Nanobody mutations against a SAM domain-containing protein

The target is a SAM domain-containing protein from jawed vertebrates (Gnathostomata): GTQSKETLRQNLLLWSVADVATYISAAGFPEQAVAFRTQEIDGKSLLLMQRSDVLTGLSIRLGPALKIYERHVKMLQRTHFLDEEDDL

The starting nanobody, numbered sequentially along its chain, is: QVQLVETGGGLVQPGGSLKLSCAASGSIDVLNLMGWYRQAPGKQRELVATMLAPVVIKSEDSVKGRFTISRDNAKNTVYLQMNSLKPEDTAVYYCNAEHIEDSGLDYWGQGTQVTVSS

Computed backbone of the complex, before any changes:
Amino acid sequence: GTQSKETLRQNLLLWSVADVATYISAAGFPEQAVAFRTQEIDGKSLLLMQRSDVLTGLSIRLGPALKIYERHVKMLQRTHFLDEEDDL
Amino acid sequence: QVQLVETGGGLVQPGGSLKLSCAASGSIDVLNLMGWYRQAPGKQRELVATMLAPVVIKSEDSVKGRFTISRDNAKNTVYLQMNSLKPEDTAVYYCNAEHIEDSGLDYWGQGTQVTVSS
Repeated sequence: GTQSKETLRQNLLLWSVADVATYISAAGFPEQAVAFRTQEIDGKSLLLMQRSDVLTGLSIRLGPALKIYERHVKMLQRTHFLDEEDDL
Repeated sequence: QVQLVETGGGLVQPGGSLKLSCAASGSIDVLNLMGWYRQAPGKQRELVATMLAPVVIKSEDSVKGRFTISRDNAKNTVYLQMNSLKPEDTAVYYCNAEHIEDSGLDYWGQGTQVTVSS
């Protein structure tokens, strides 16, 4: 429930470069995770990335870049920036 | 529709180990938080550990260093390795899967009993 989502929200700010790369790799993009690691994308950086940073800033192929941005970066950013009430 | 099936509970002596498994049937992906909760008699259900894909999001302070959560995405299975078990760890352990965006997709297993006693 809400406890797990709130934990994720708080924890994203604490994700290391390794944590971000591990998530991207587990999401099906192990090759592209190398680029995230090389550019030292930690949780704070991930939450600040713009579309162009993912599509052109990491030197990764366009297809995977679009999928990573649309499904993962945007989703995690939305989860972090959505303020929510308690489970009421 | 997702079903969660827990295995691995049982009776163990203090200091012992158990490994819980939770196999998910149905659509589970890396956008699902998966984890373990426990409920001791007379207490509210509490979070033990949860993760998003292989990244551990939280592990309760009282179990840190003793319990390790892991996940095999190919098998849609989450595990809880419990070492150095104490009587206070006695509880029903529940597997949970929840999509990070869609709160209507919150699934629970039936629970597996873990009993730690001499």

All structures here are models, and the effects on binding are estimates that have not been tested by experiment.

Val55, in the nanobody's CDR2, rests against the target's Trp15, Asp19 and Tyr23. Is the V55E mutant at least as good as the starting design, our first reference? No, it is predicted to fall short. The mutant has no reliable pose, but a likely problem is the negative charge placed beside Asp19 and two aromatic rings.

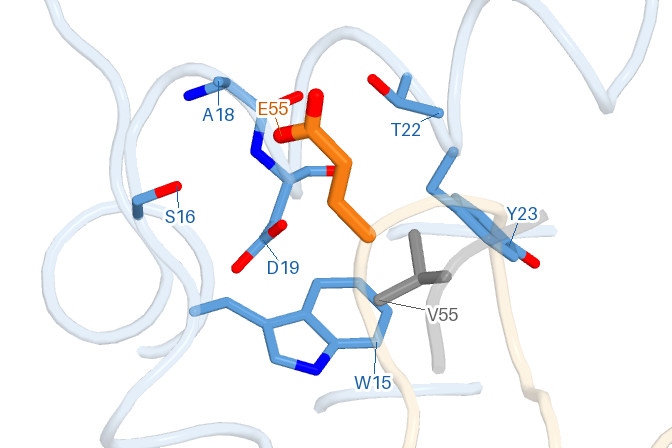
V55E overlaid on the reference pose near target Trp15, Asp19 and Tyr23, with the old side chain gray, the new one orange and target residues blue. The close-ups each come from a single predicted structure, whose polar contacts are dashed; the text goes by what most predictions agree on, which may be fewer bonds.

Ile100 in CDR3 lies against the target's Leu8 and Met75. Does I100R sacrifice binding strength? Yes, predicted strength drops. The model cannot place this mutant with confidence. Arginine probably suits this greasy patch poorly, especially with the target's Lys5 and Arg71 nearby.

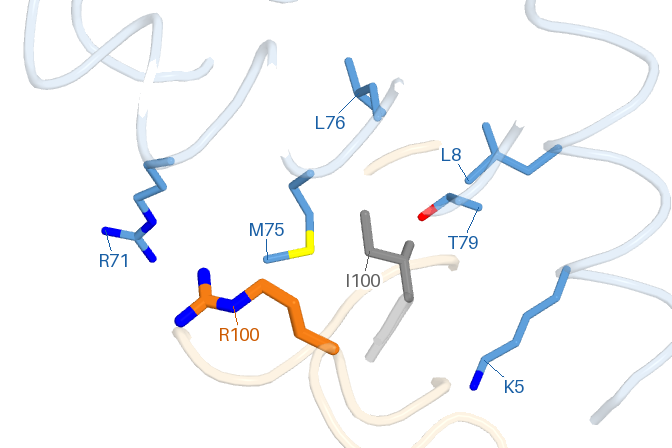
I100R overlaid on the reference pose near target Lys5, Leu8, Arg71 and Met75.

Leu52 in CDR2 nestles among the target's Leu8, Trp15 and Tyr23. Would L52I count as affinity-maturing? No, it erodes predicted affinity, and the binding mode becomes uncertain. Isoleucine is the same size as leucine but branches closer to the backbone, so shape may matter here.

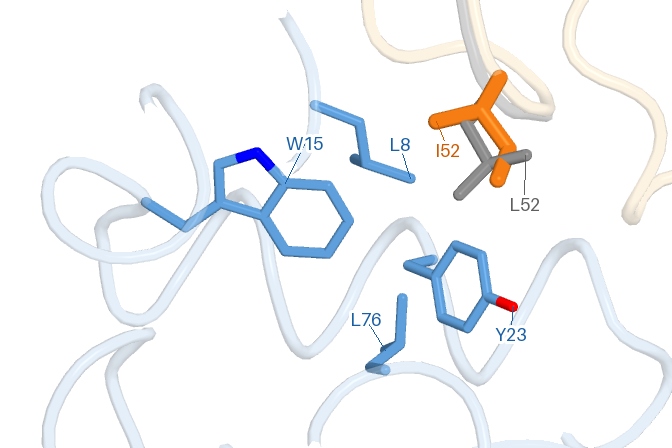
L52I with target Leu8, Trp15, Tyr23 and Leu76.

Asp102 in CDR3 only grazes the target's Lys5. Is D102G deleterious to binding? Yes, in the prediction it is. No dependable pose emerges, and so faint a contact explains little. Glycine may loosen the loop or remove a helpful charge.

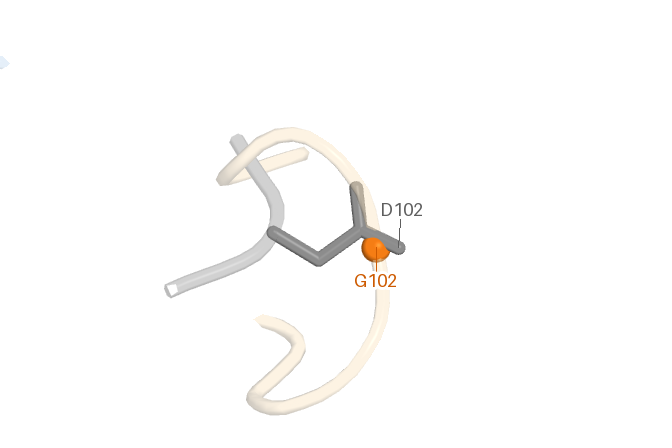
D102G overlaid on the reference pose, with no target residue close enough to draw.

Val30 in CDR1 touches the target's Ala27. Does the V30Y mutant measure up to the reference? No, it is expected to bind less well. Its placement is unresolved, though a large ring could be hard to fit where valine sits against the target's helix.

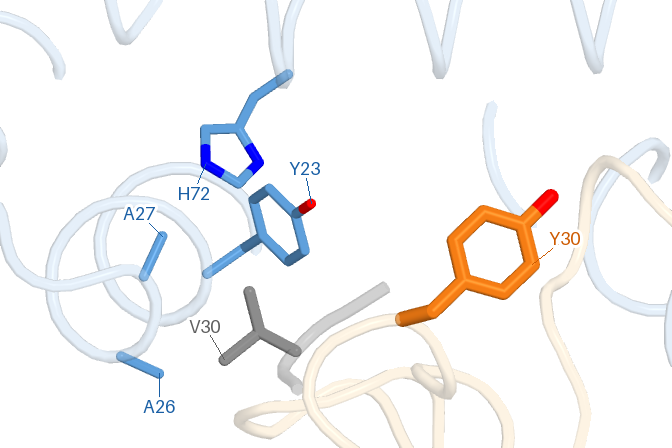
V30Y overlaid on the reference pose near target Tyr23, Ala26, Ala27 and His72.

Asp106 in CDR3 brushes the target's Gly1. Does D106Y cost binding strength? Yes, the modelled binding weakens, and there is no trustworthy pose to inspect. Perhaps an acid is preferred near the positive charges of the target's amino terminus and Lys5.

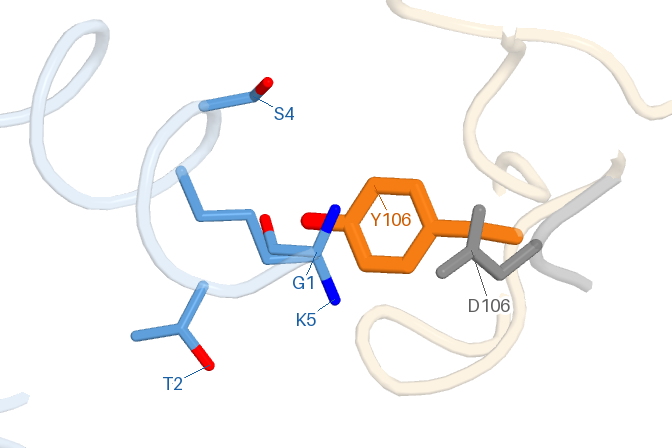
D106Y overlaid on the reference pose near target Gly1, Thr2, Ser4 and Lys5.

Leu31 in CDR1 makes only glancing contact with the target's Tyr23, Arg71, His72 and Met75. Would L31N mature affinity? Yes, predicted affinity rises, and this mutant becomes the reference. Asn31 hydrogen bonds to Tyr23, His72 and the backbone of Arg71, while leaning on Met75. Its amide appears to use polar partners that leucine could not. Elsewhere, the nanobody's Tyr37 and Asn96 gain hydrogen bonds to the backbone of the target's Gly1.

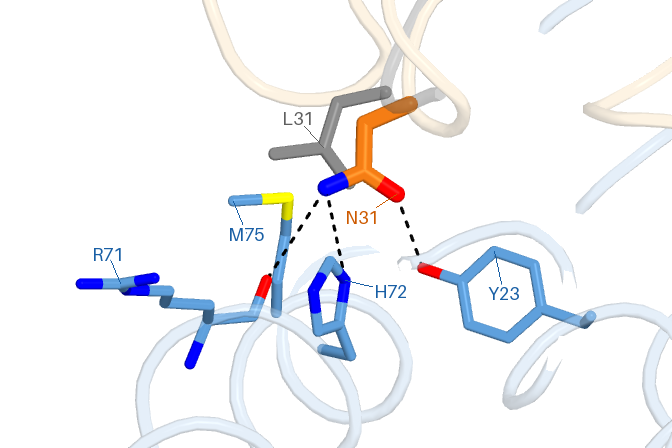
L31N with target Tyr23, Arg71, His72 and Met75.

Is I100L, at the CDR3 position that covers the target's Leu8 and Met75, harmful to binding? No, it is computed to be advantageous, and it joins L31N in the reference. Leu100 touches the same two residues, so the contacts alone do not explain the gain; its branching may simply fit better. The nanobody's Thr50 also picks up target Ser4 and Thr7, while its Glu98 and His99 lose some packing.

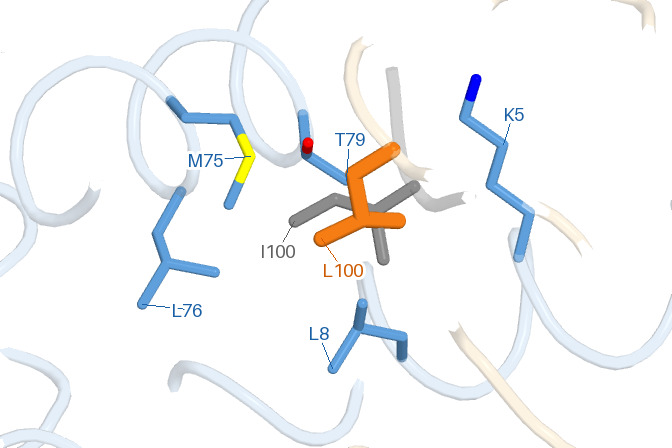
I100L with target Lys5, Leu8, Met75 and Leu76.

Asn96, at the base of CDR3, hydrogen bonds to the backbone of the target's Gly1. Does the N96D mutant match the reference or better it? Yes, it is predicted to surpass it, so the reference now carries L31N, I100L and N96D. Asp96 keeps the bond, and its charge plausibly complements the target's amino terminus. The nanobody's Ser103 gains a hydrogen bond to target Lys5, while Thr50 gives up its bond to target Ser4.

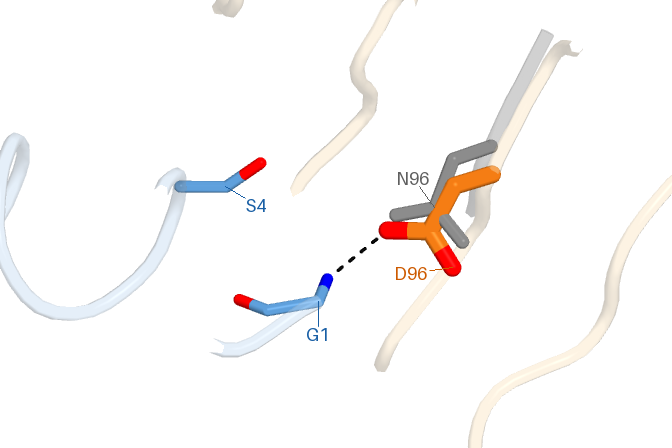
N96D with target Gly1 and Ser4.

Val30 now sits against the target's Tyr23, Ala26 and Ala27. Does V30I give up binding strength? Yes, the computed strength falls. Ile30 reaches the same three residues, so its extra carbon finds no new partner. Together with the tyrosine result, this suggests little room beyond valine.

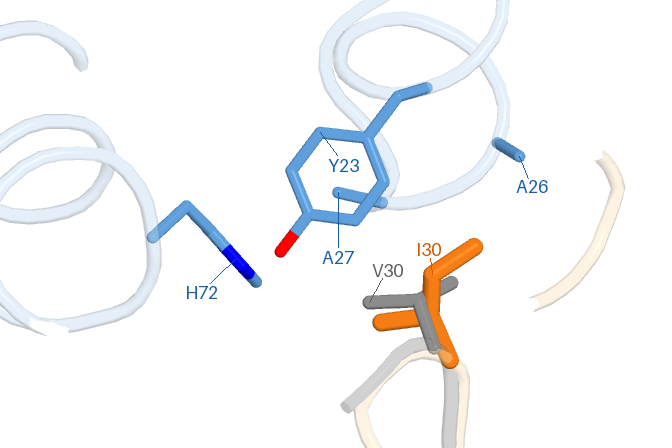
V30I with target Tyr23, Ala26, Ala27 and His72.

Glu98 in CDR3 forms a salt bridge with the target's Lys5 and a hydrogen bond to the backbone of Gly1. Is E98P an affinity-maturing change? No, it erodes predicted affinity severely. The model settles on no clear pose. Proline's side chain can make neither interaction, and its ring may also distort the loop.

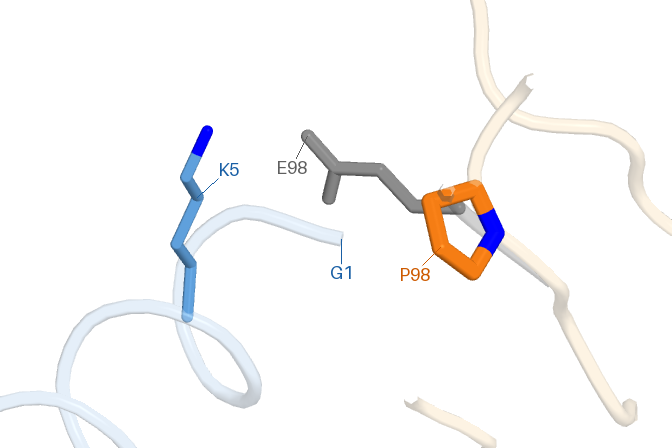
E98P overlaid on the reference pose near target Gly1 and Lys5.

Leu33 in CDR1 lies across the target's Ser4, Lys5 and Leu8. Is L33F deleterious? Yes, strongly so in the model. Phe33 keeps Ser4 and Leu8 but loses Lys5. Hydrogen bonds from the nanobody's Asn31 to target Arg71, and from framework Arg45 to target Gln3, also disappear. Despite a few new contacts elsewhere, the ring seems to nudge the partners out of register.

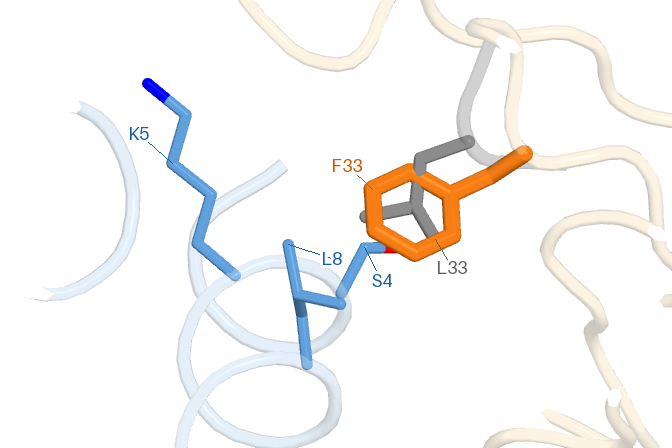
L33F with target Ser4, Lys5 and Leu8.

Thr50 in CDR2 rests on the target's Thr7. Does the T50F mutant clear the bar set by the reference? No, its predicted binding falls far short. Phe50 touches Ser4 as well as Thr7, and the nanobody's Glu101 gains a salt bridge to target Arg78. However, framework Tyr37 and Arg45 lose contacts with the target's Gln3 and Ser4, as if the added bulk props that end of the helix away.

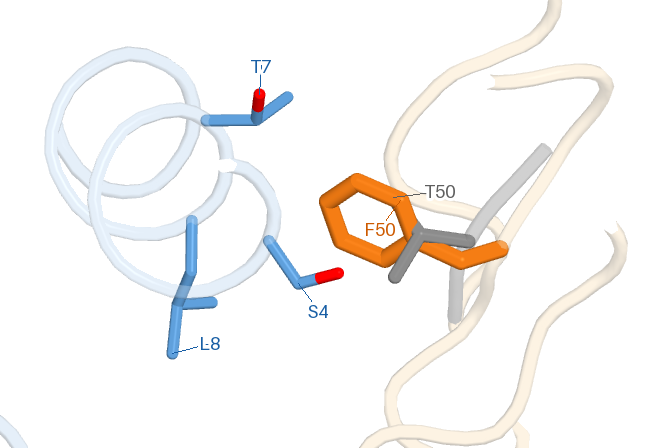
T50F with target Ser4, Thr7 and Leu8.

Glu101 in CDR3 leans on the target's Met75. Does E101L sacrifice strength? Yes, a great deal of predicted strength is lost. Leu101 still touches Met75, while the nanobody's Ser103 loses its bond to target Lys5. These changes hardly account for so large a drop. The acid may matter for its attraction to the target's nearby arginines, having paired with Arg78 in the starting design.

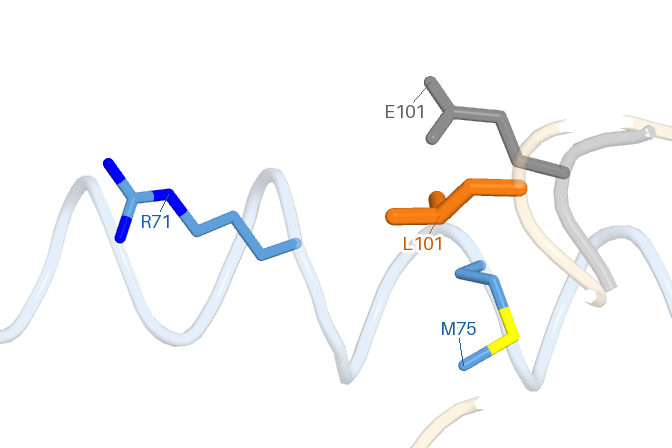
E101L with target Arg71 and Met75.

In the current reference, Val55 contacts the target's Trp15 and Asp19. Would V55W improve affinity? No, the expected affinity is much lower, with no convincing pose. Tryptophan is probably too large. Since glutamate also fares poorly, the site seems to prefer something small and nonpolar.

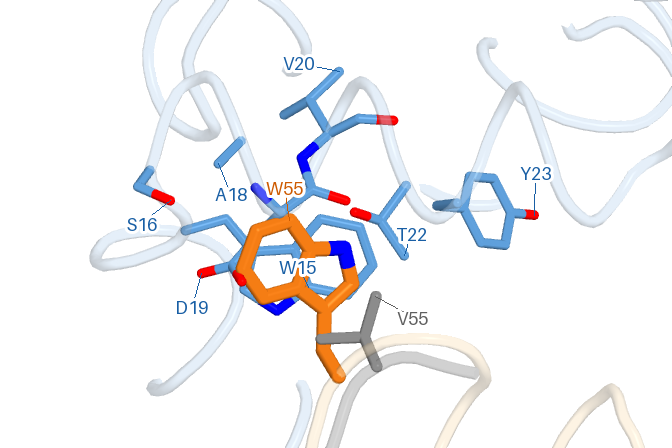
V55W overlaid on the reference pose near target Trp15, Asp19, Thr22 and Tyr23.

Leu52 still meets the target's Leu8, Trp15 and Tyr23. Is L52I detrimental when made in the current reference? Yes, it is predicted to be highly detrimental. Ile52 retains all three partners, and the only lost contact is the bond from nanobody Ser103 to target Lys5. That leaves the size of the effect unexplained, but both attempts point to a preference for leucine's shape.

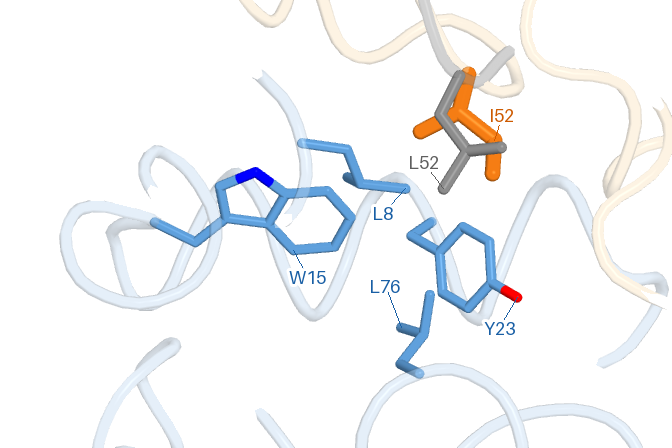
L52I in the updated reference, with target Leu8, Trp15, Tyr23 and Leu76.

Does T50N, which replaces the threonine lying against the target's Thr7, keep the nanobody level with the reference? No, it comes out weaker in the model. Asn50 hydrogen bonds to Thr7, and the nanobody's Glu98 and Asp106 gain contacts. Yet its Leu33 lets go of target Lys5 and Leu8, and its Tyr37 no longer packs against target Gln3. The new bonds apparently do not repay the lost packing.

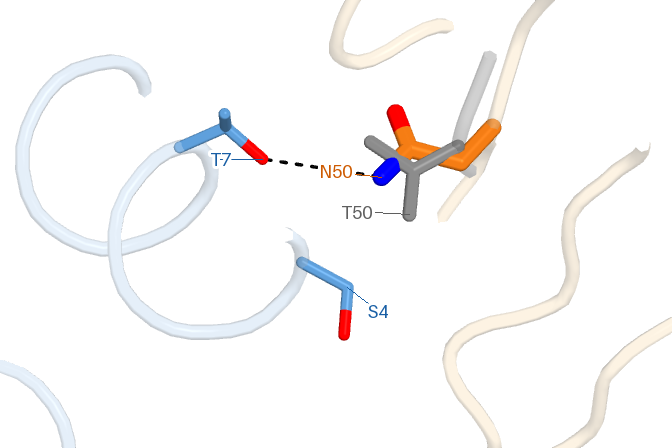
T50N with target Ser4 and Thr7.

Does L33E, at the CDR1 leucine spanning the target's Ser4, Lys5 and Leu8, cost strength? Yes, predicted binding is far weaker. Glu33 forms no salt bridge with Lys5 and in fact loses contact with it, while framework Tyr37 and Arg45 lose contacts with target Gln3 and Ser4. A charge beside Leu8 is probably costly, and the phenylalanine result suggests that shape counts too.

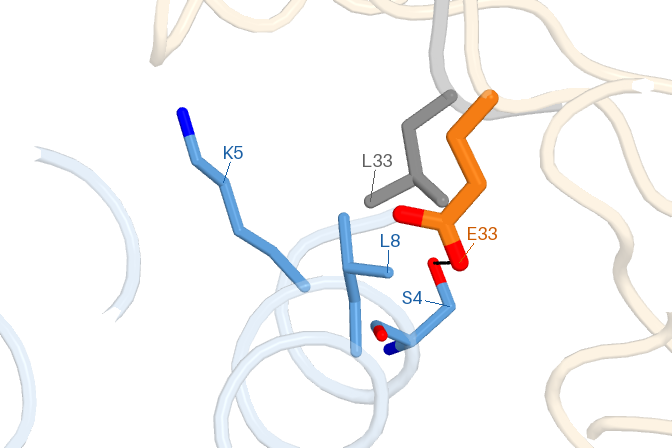
L33E with target Ser4, Lys5 and Leu8.

Ile57 in CDR2 touches the target's Thr7, Leu8 and Asn11. Would I57H be affinity-maturing? No, predicted affinity stays about flat, and the reference is unchanged. His57 keeps Leu8 and Asn11 and trades Thr7 for Trp15, an exchange that appears roughly even.

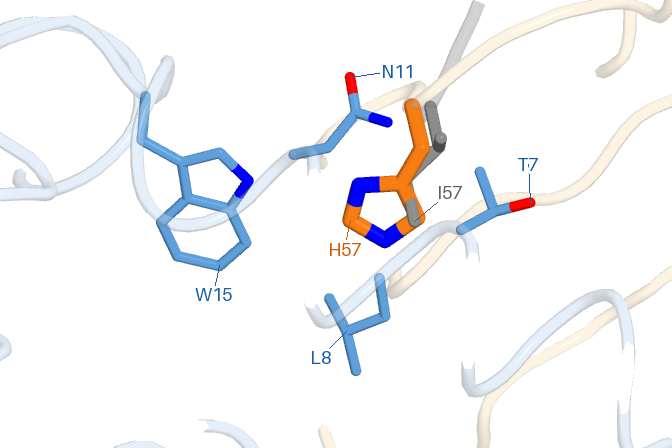
I57H with target Thr7, Leu8, Asn11 and Trp15.

The best design carries L31N, N96D and I100L. It has a confidently modelled interface and is predicted to bind far better than the starting nanobody: QVQLVETGGGLVQPGGSLKLSCAASGSIDVNNLMGWYRQAPGKQRELVATMLAPVVIKSEDSVKGRFTISRDNAKNTVYLQMNSLKPEDTAVYYCDAEHLEDSGLDYWGQGTQVTVSS

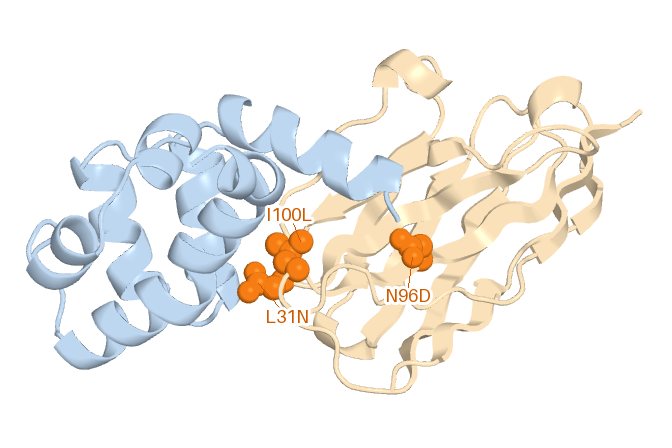
The final complex, with the target pale blue, the nanobody pale orange and the mutated side chains shown as orange spheres.

What does this target want from a binder? The predictions favor closely fitted aliphatic side chains over the surface formed by its Leu8, Trp15, Tyr23, Ala27 and Met75. In this nanobody, that means leucine at 33, 52 and 100 and valine at 30 and 55, with a compact threonine at 50 against target Thr7. Position 57 seems more forgiving, accepting isoleucine or histidine.

Around that core, the models favor asparagine at 31, to bond with the target's Tyr23 and Arg71 backbone, and acids at 96 and 98, facing its Gly1 and Lys5. Any benefit from the amino-terminal charge may depend on the target chain really beginning there. The acids at 101, 102 and 106 also look worth keeping, as do the framework contacts of Tyr37, Arg45 and Leu47 around target Gln3 and Ser4.

The predictions disfavor large rings at 30, 33, 50 and 55, charges at 33, 55 and 100, and proline at 98. Even similar side chains are not interchangeable, since leucine is predicted to outperform isoleucine at both 52 and 100 while touching the same target residues.